Q: Which surface does this nanobody cover on its target, the TonB-dependent biopolymer transport protein ExbD/TolR from Alphaproteobacteria?

Target: MFLTVKADHSLALGEDDVTMGGLASALAVATKGNRDERIFLRADKTVEYGALMGVMDRLRAAGYLRIALVNLQGEAEGSAAPAPDAPP

Starting nanobody: QVQLVESGGGSVQAGGSLRLSCAASGVTDRINIMGWFRQAPGKQREFVAAIVVGDGSTYYADSVKGRFTITRDNAKNTMYLQMDSLKPEDTAVYYCNAQELGPYRPAADYWGQGTQVTVSS

Folding the sequences together gives this model.
């Protein structure tokens, strides 16, 4: 499942625009209640790291712990690869 | 352009039951998902349950699964949350939520003003 943070910080879940406030319920519907589904989090290259981390925190609070960061390969090769739950 | 009005909140002892209602009015034909969220004092608002308007599929937070049941009456544009086996941890303001999702128009969500649920031990 892809979650996209657009340049204006609006969100898309797959092809559907969603709101930050409704994200947890939109995710529950899109994943059919499967909290083990991997979420591919991507962002426009202009989105700040802190904003991206805020979205990640919302995902974790909603129970989605399997998060992969996919747009960071071209911009942040040195950023933490999405380690699933492994500590450094 | 969508108004949501919650009702049914109140005080109940642990183990008790309450039923919340959320009536939607206005331009409701674009709503895809309705749901309930709650916020306890000093905590972030958290997801409780959702129902898909089209097919009636339901989804629950793990903390309420098996105790809460969300339903919807399509003819009345009214959503319900049956809350059974209530615990003090369920004490919160409960908010009705409705969402309009893309792809062909901006997403929007609508929130009621909230209804207090208090569960005493």

A: A target helix, around Ala24 to Val29, and its flanking loops, Glu15 to Gly22 and Lys32 to Arg35. Numbering is sequential along each chain, not an antibody scheme. All structures and outcomes here are computed predictions, not laboratory measurements. Each mutant is a changed nanobody, compared with the parent, the best design so far.

Q: In CDR3, Pro103 grazes the target's Glu15 and Asp16, and Ala107 rests on its Asp17 and Val18. Would you expect P103V with A107L to destabilise the complex?

A: Yes, it is likely destabilised. Val103 still only grazes, and Leu107 adds target Thr19, but binder Leu101 leaves target Val18. The larger leucine may crowd its neighbour.

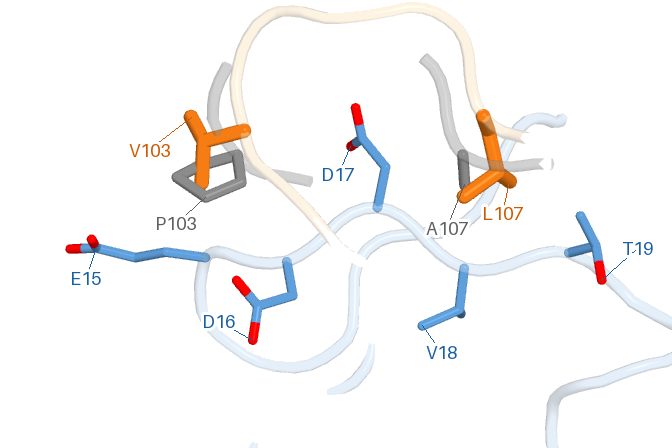
A107L and P103V beside target Glu15 to Thr19, with old side chains gray, new ones orange and target residues blue. The close-ups each come from a single predicted structure, whose polar contacts are dashed; the text follows the consensus of the predictions, so the two can differ.

Q: Tyr59 in CDR2 covers target Ala28, Val29, Lys32 and Gly33, while Arg105 in CDR3 brushes target Asp17. How does Y59L with R105N compare with the parent?

A: It is predicted to bind far more weakly, with no reliable placement. Leucine may be a poor substitute for the broad ring.

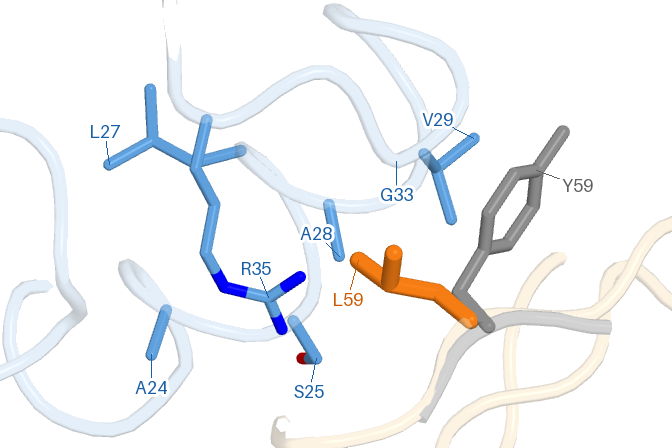
Y59L overlaid on the parent's pose, near target Ala28, Val29 and Gly33.

Q: Ala50 in CDR2 skims target Ser25. Asp109 in CDR3 lies against target Thr19, hydrogen-bonding to it and to the Gly22 backbone. Is binding lost with A50Y and D109S?

A: Yes, predicted binding falls sharply, and the docking is uncertain. Tyrosine may not fit beside the helix, and serine may fall short of aspartate's partners.

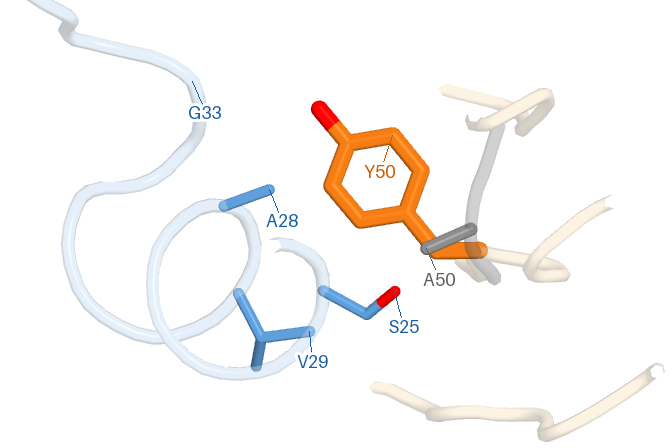
A50Y near target Ser25, Ala28 and Val29.

Q: Gly102 in CDR3 forms a backbone-to-backbone hydrogen bond with target Asp17. Is G102P worth pursuing, with Y59Q replacing the ring on the helix?

A: No, predicted binding is much worse, with no convincing arrangement. Proline lacks a backbone NH and restricts the loop, while glutamine offers no aromatic face. Either could matter.

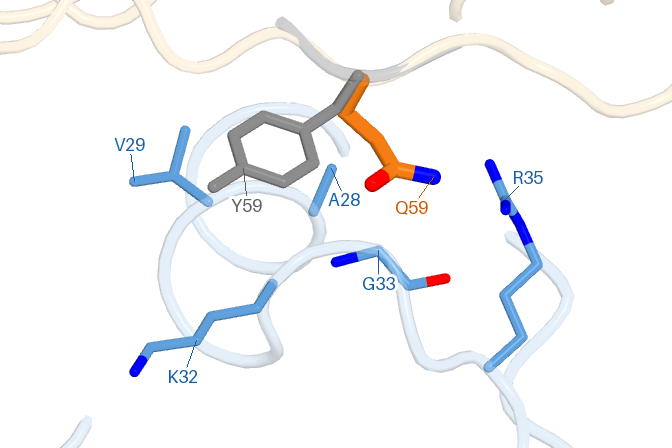
Y59Q overlaid on the parent's pose, near target Ala28, Val29, Lys32 and Gly33.

Q: Gln99 in CDR3 sits against target Gly22 and hydrogen-bonds to Ser25, while Pro103 grazes the acidic loop. After Q99E and P103S, how well does the nanobody bind?

A: Probably better, so this becomes the parent. Glu99 stays against Gly22 but hydrogen-bonds to target Thr19 instead. Ser103 hydrogen-bonds to target Asp16, which binder Leu101 now touches, while binder Asp109 loses its Gly22 bond. The new polar contacts may secure CDR3, though neither mutation can take sole credit.

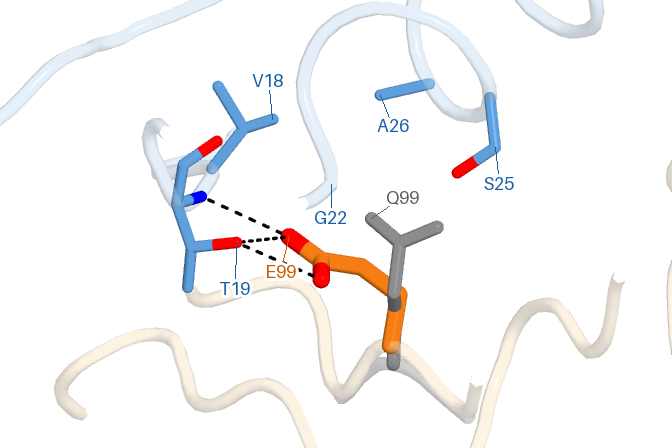
Q99E near target Thr19, Gly22 and Ser25.

Q: Ala50 and Tyr59 both face the target helix. What do A50M and Y59P do to the strength of the complex?

A: They are predicted to weaken it greatly, leaving the binding mode unresolved. Methionine may crowd the helix, while proline removes the ring and could distort the binder's strand.

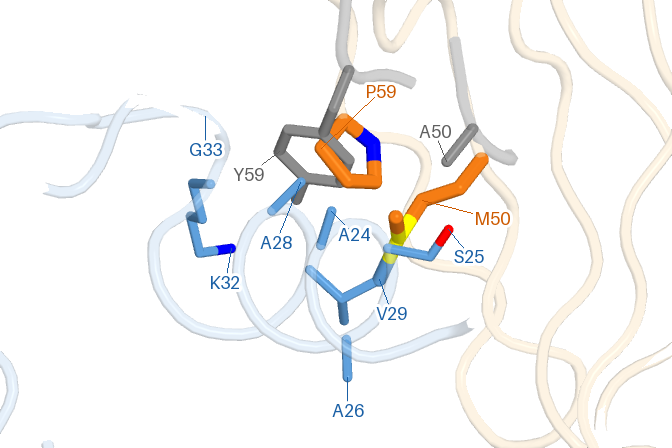
Y59P and A50M near target Ser25, Ala28, Val29 and Lys32.

Q: Ser103 hydrogen-bonds to target Asp16, and Ala107 rests on Asp17 and Val18. Would you expect S103R with A107S to destabilise the complex?

A: No, stability likely stays about the same, and the parent is kept. Arg103 forms salt bridges with target Glu15 and Asp16, and Ser107 keeps alanine's contacts. Exposed salt bridges may add little, or the mutations may offset each other.

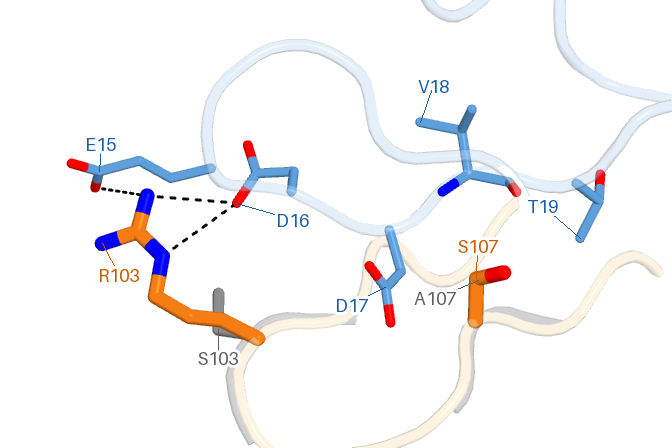
A107S and S103R beside target Glu15 to Thr19.

Q: Glu99 and Asp109 both hydrogen-bond to target Thr19. How does E99D with D109P compare with the parent?

A: It is expected to bind far more weakly and has no dependable pose. Shortening one acid and replacing the other with proline could release Thr19.

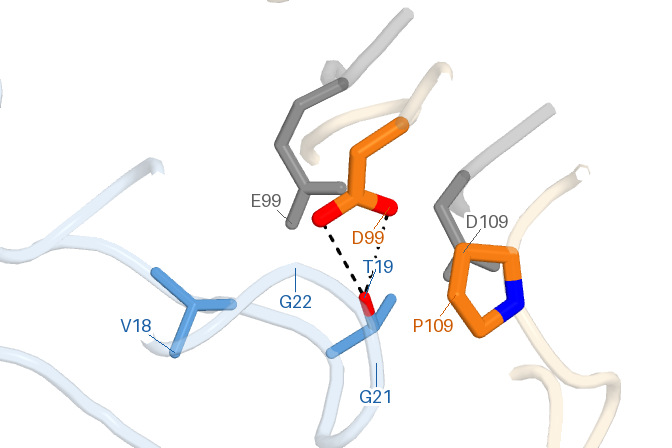
E99D and D109P near target Thr19, Gly21 and Gly22.

Q: Tyr59 spans the helix end, and Gly102 pairs with the target's Asp17 backbone. Is binding lost with Y59I and G102A?

A: Yes, predicted binding declines steeply. Ala102 keeps the backbone bond, but Ile59 holds Ala28 and Lys32 without Val29 or Gly33, and binder Leu101 leaves target Asp16. The reduced coverage at 59 is a plausible cause.

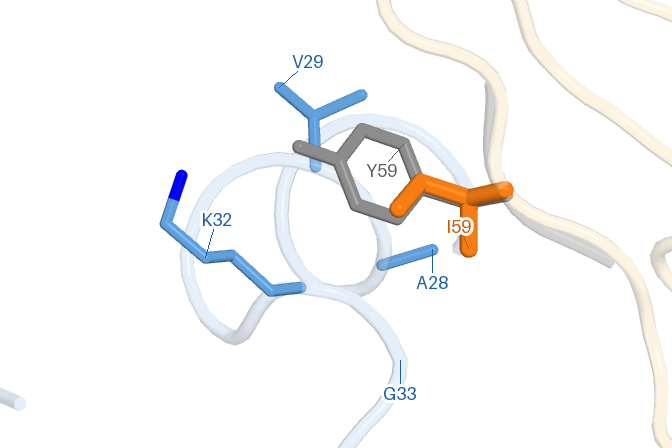
Y59I beside target Ala28, Val29, Lys32 and Gly33.

Q: Leu101 in CDR3 lies on target Asp16 and Val18, and Asp109 bonds to Thr19. Is L101F with D109Y worth pursuing?

A: No, it is modelled as binding much worse, without a trustworthy placement. The rings may be too bulky against this loop, and a carboxylate is lost.

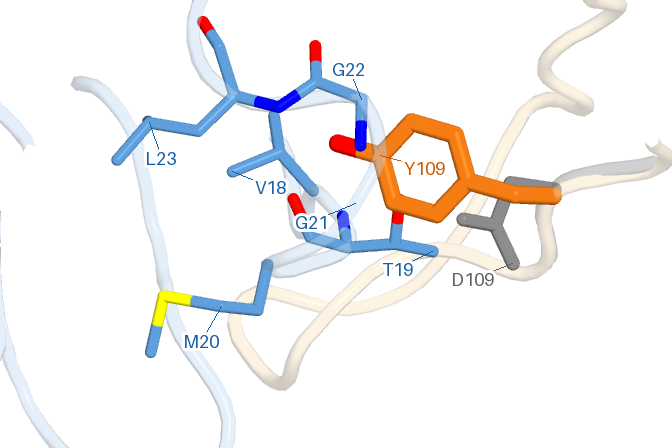
D109Y overlaid on the parent's pose, near target Thr19 to Gly22.

Q: Ala108 in CDR3 brushes target Thr19, and Tyr59 covers the helix end. After Y59F and A108G, how well does the nanobody bind?

A: Probably less well. Phe59 keeps tyrosine's contacts and Gly108 still brushes Thr19, but binder Leu101 leaves target Asp16. The missing hydroxyl or a floppier CDR3 could be responsible; the contacts do not settle it.

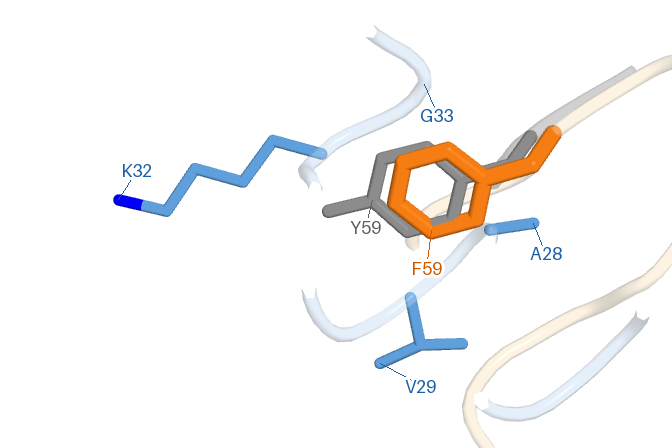
Y59F beside target Ala28, Val29, Lys32 and Gly33.

Q: Tyr59 touches target Lys32 among others, and Glu99 bonds to Thr19. What do Y59R and E99K do to the complex?

A: They are predicted to weaken it severely, and its geometry is unclear. Arginine puts positive charge near Lys32, and lysine cannot accept a hydrogen bond as glutamate can.

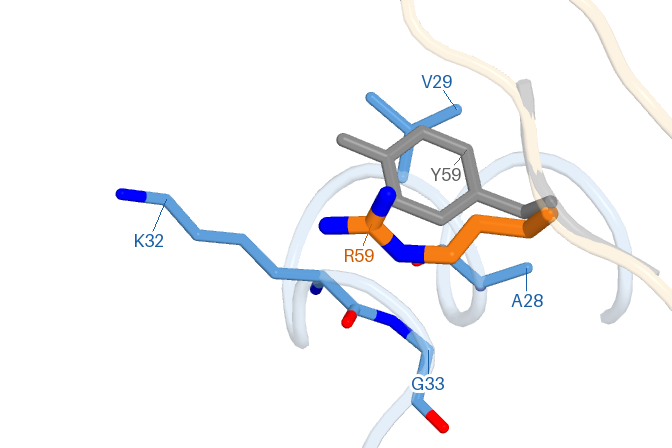
Y59R overlaid on the parent's pose, near target Val29 and Lys32.

Q: Take Tyr59 on the helix again, with Gly102 against target Asp17. Would you expect Y59F with G102D to destabilise the complex?

A: Yes, likely by a lot, and no credible pose emerges. Y59F costs less alongside A108G, which suggests that Asp102 is repelled by the target's acidic loop.

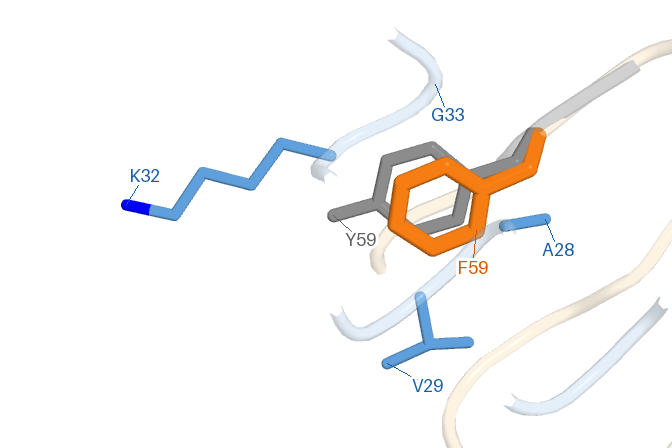
Y59F overlaid on the parent's pose, near target Ala28, Val29, Lys32 and Gly33.

Q: The binder's Asp29 in CDR1 has no lasting target contact, and Asp109 bonds to Thr19. How does D29S with D109E compare with the parent?

A: It is predicted to bind more tightly and becomes the parent. Ser29 makes no steady contact, Glu109 lies against Thr19 without the hydrogen bond, and binder Leu101 leaves target Asp16. These contacts do not explain the gain, though shedding negative charge might suit the acidic loop.

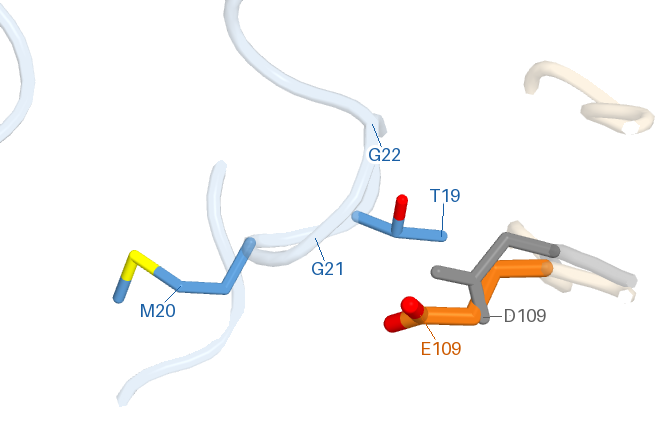
D109E beside target Thr19 to Gly22.

Q: Tyr59 still covers the helix end, and Ser103 bonds to target Asp16. Is binding lost with Y59S and S103R?

A: Yes, predicted binding drops heavily. Ser59 touches only target Ala28, hydrogen-bonding to its backbone, and Arg103 forms a salt bridge with Asp16. Binder Ile33 gains target Ala26, and Leu101 trades Val18 for Asp16. Since S103R is tolerated alongside A107S, the missing ring is the likelier cause.

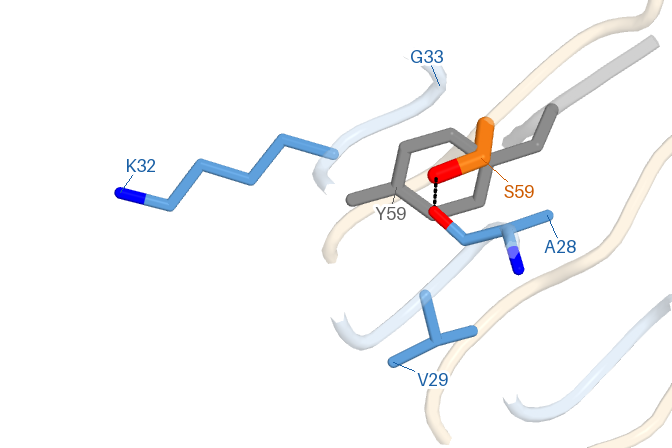
Y59S beside target Ala28, Val29, Lys32 and Gly33.

Q: Ile33 in CDR1 rests on target Ser25 and Val29, and Asn97 in CDR3 skims Ser25. Is I33P with N97L worth pursuing?

A: No, predicted binding is far worse. Pro33 keeps only Val29, and Leu97 merely grazes Gly22 and Ser25. Binder Glu109 gains hydrogen bonds to target Thr19 and the Gly22 backbone, but Glu99 leaves Thr19. Poorer helix packing and a shifted CDR3 may outweigh those bonds.

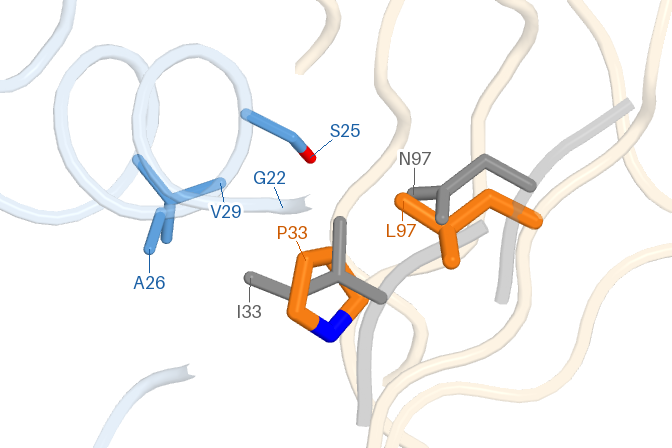
I33P and N97L near target Gly22, Ser25, Ala26 and Val29.

Q: Leu101 and Ala107 share target Val18, and Ala107 also touches Asp17. After L101H and A107G, how well does the nanobody bind?

A: Probably far less well, with its position in doubt. Polar histidine and glycine's missing methyl could strip the nonpolar cover from Val18.

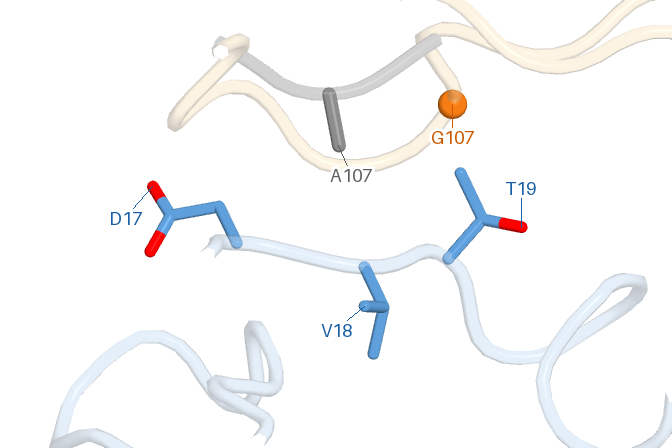
A107G overlaid on the parent's pose, near target Asp17, Val18 and Thr19.

Q: Gly54 in CDR2 has no lasting target contact, and Gly102 pairs with the Asp17 backbone. What do G54R and G102S do to the complex?

A: They are predicted to strengthen it, and both are kept. Ser102 preserves the backbone bond, Arg54 makes no steady contact, and binder Ser103 loses its bond to target Asp16. The contacts offer no clear explanation; serine may stiffen the loop, or added positive charge may help at a distance.

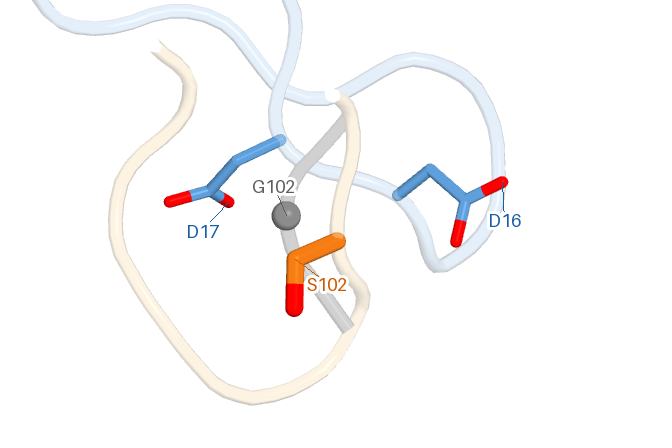
G102S beside target Asp16 and Asp17.

Q: Which design is best overall?

A: That last mutant, carrying D29S, G54R, Q99E, G102S, P103S and D109E. It is predicted to bind far better than the start, with a confidently modelled interface.

Final nanobody: QVQLVESGGGSVQAGGSLRLSCAASGVTSRINIMGWFRQAPGKQREFVAAIVVRDGSTYYADSVKGRFTITRDNAKNTMYLQMDSLKPEDTAVYYCNAEELSSYRPAAEYWGQGTQVTVSS

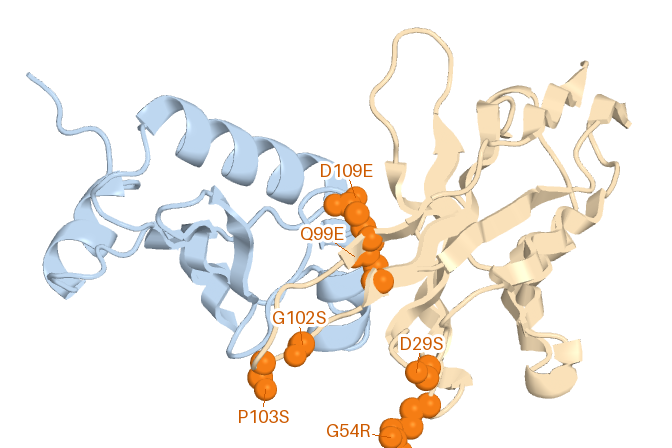
The final complex, with target pale blue, binder pale orange and side chains that differ from the start as orange spheres.

Q: What does this target want from a binder?

A: On its helix, the predictions favor broad hydrophobic cover from the binder's Tyr59, Ile33, Val52, Phe37 and Phe47. Every mutant replacing Tyr59 fares worse, though each carries another mutation. In the framework, Asp62 and the Tyr60 backbone hold target Arg35, and Trp111 covers Gly21; these positions are untested.

Along the target's acidic loop, they favor Glu99 and Glu109 at Thr19, Leu101 and a small residue at 107 over Val18, and a small uncharged residue at 102 pairing with the Asp17 backbone. Position 103 accommodates serine or arginine.

Judging from paired mutations, they disfavor bulk at 50, rings at 101 and 109, an acid at 102, and proline at 33, 59, 102 or 109. Extra salt bridges or hydrogen bonds do not guarantee better predicted binding, especially when packing is given up.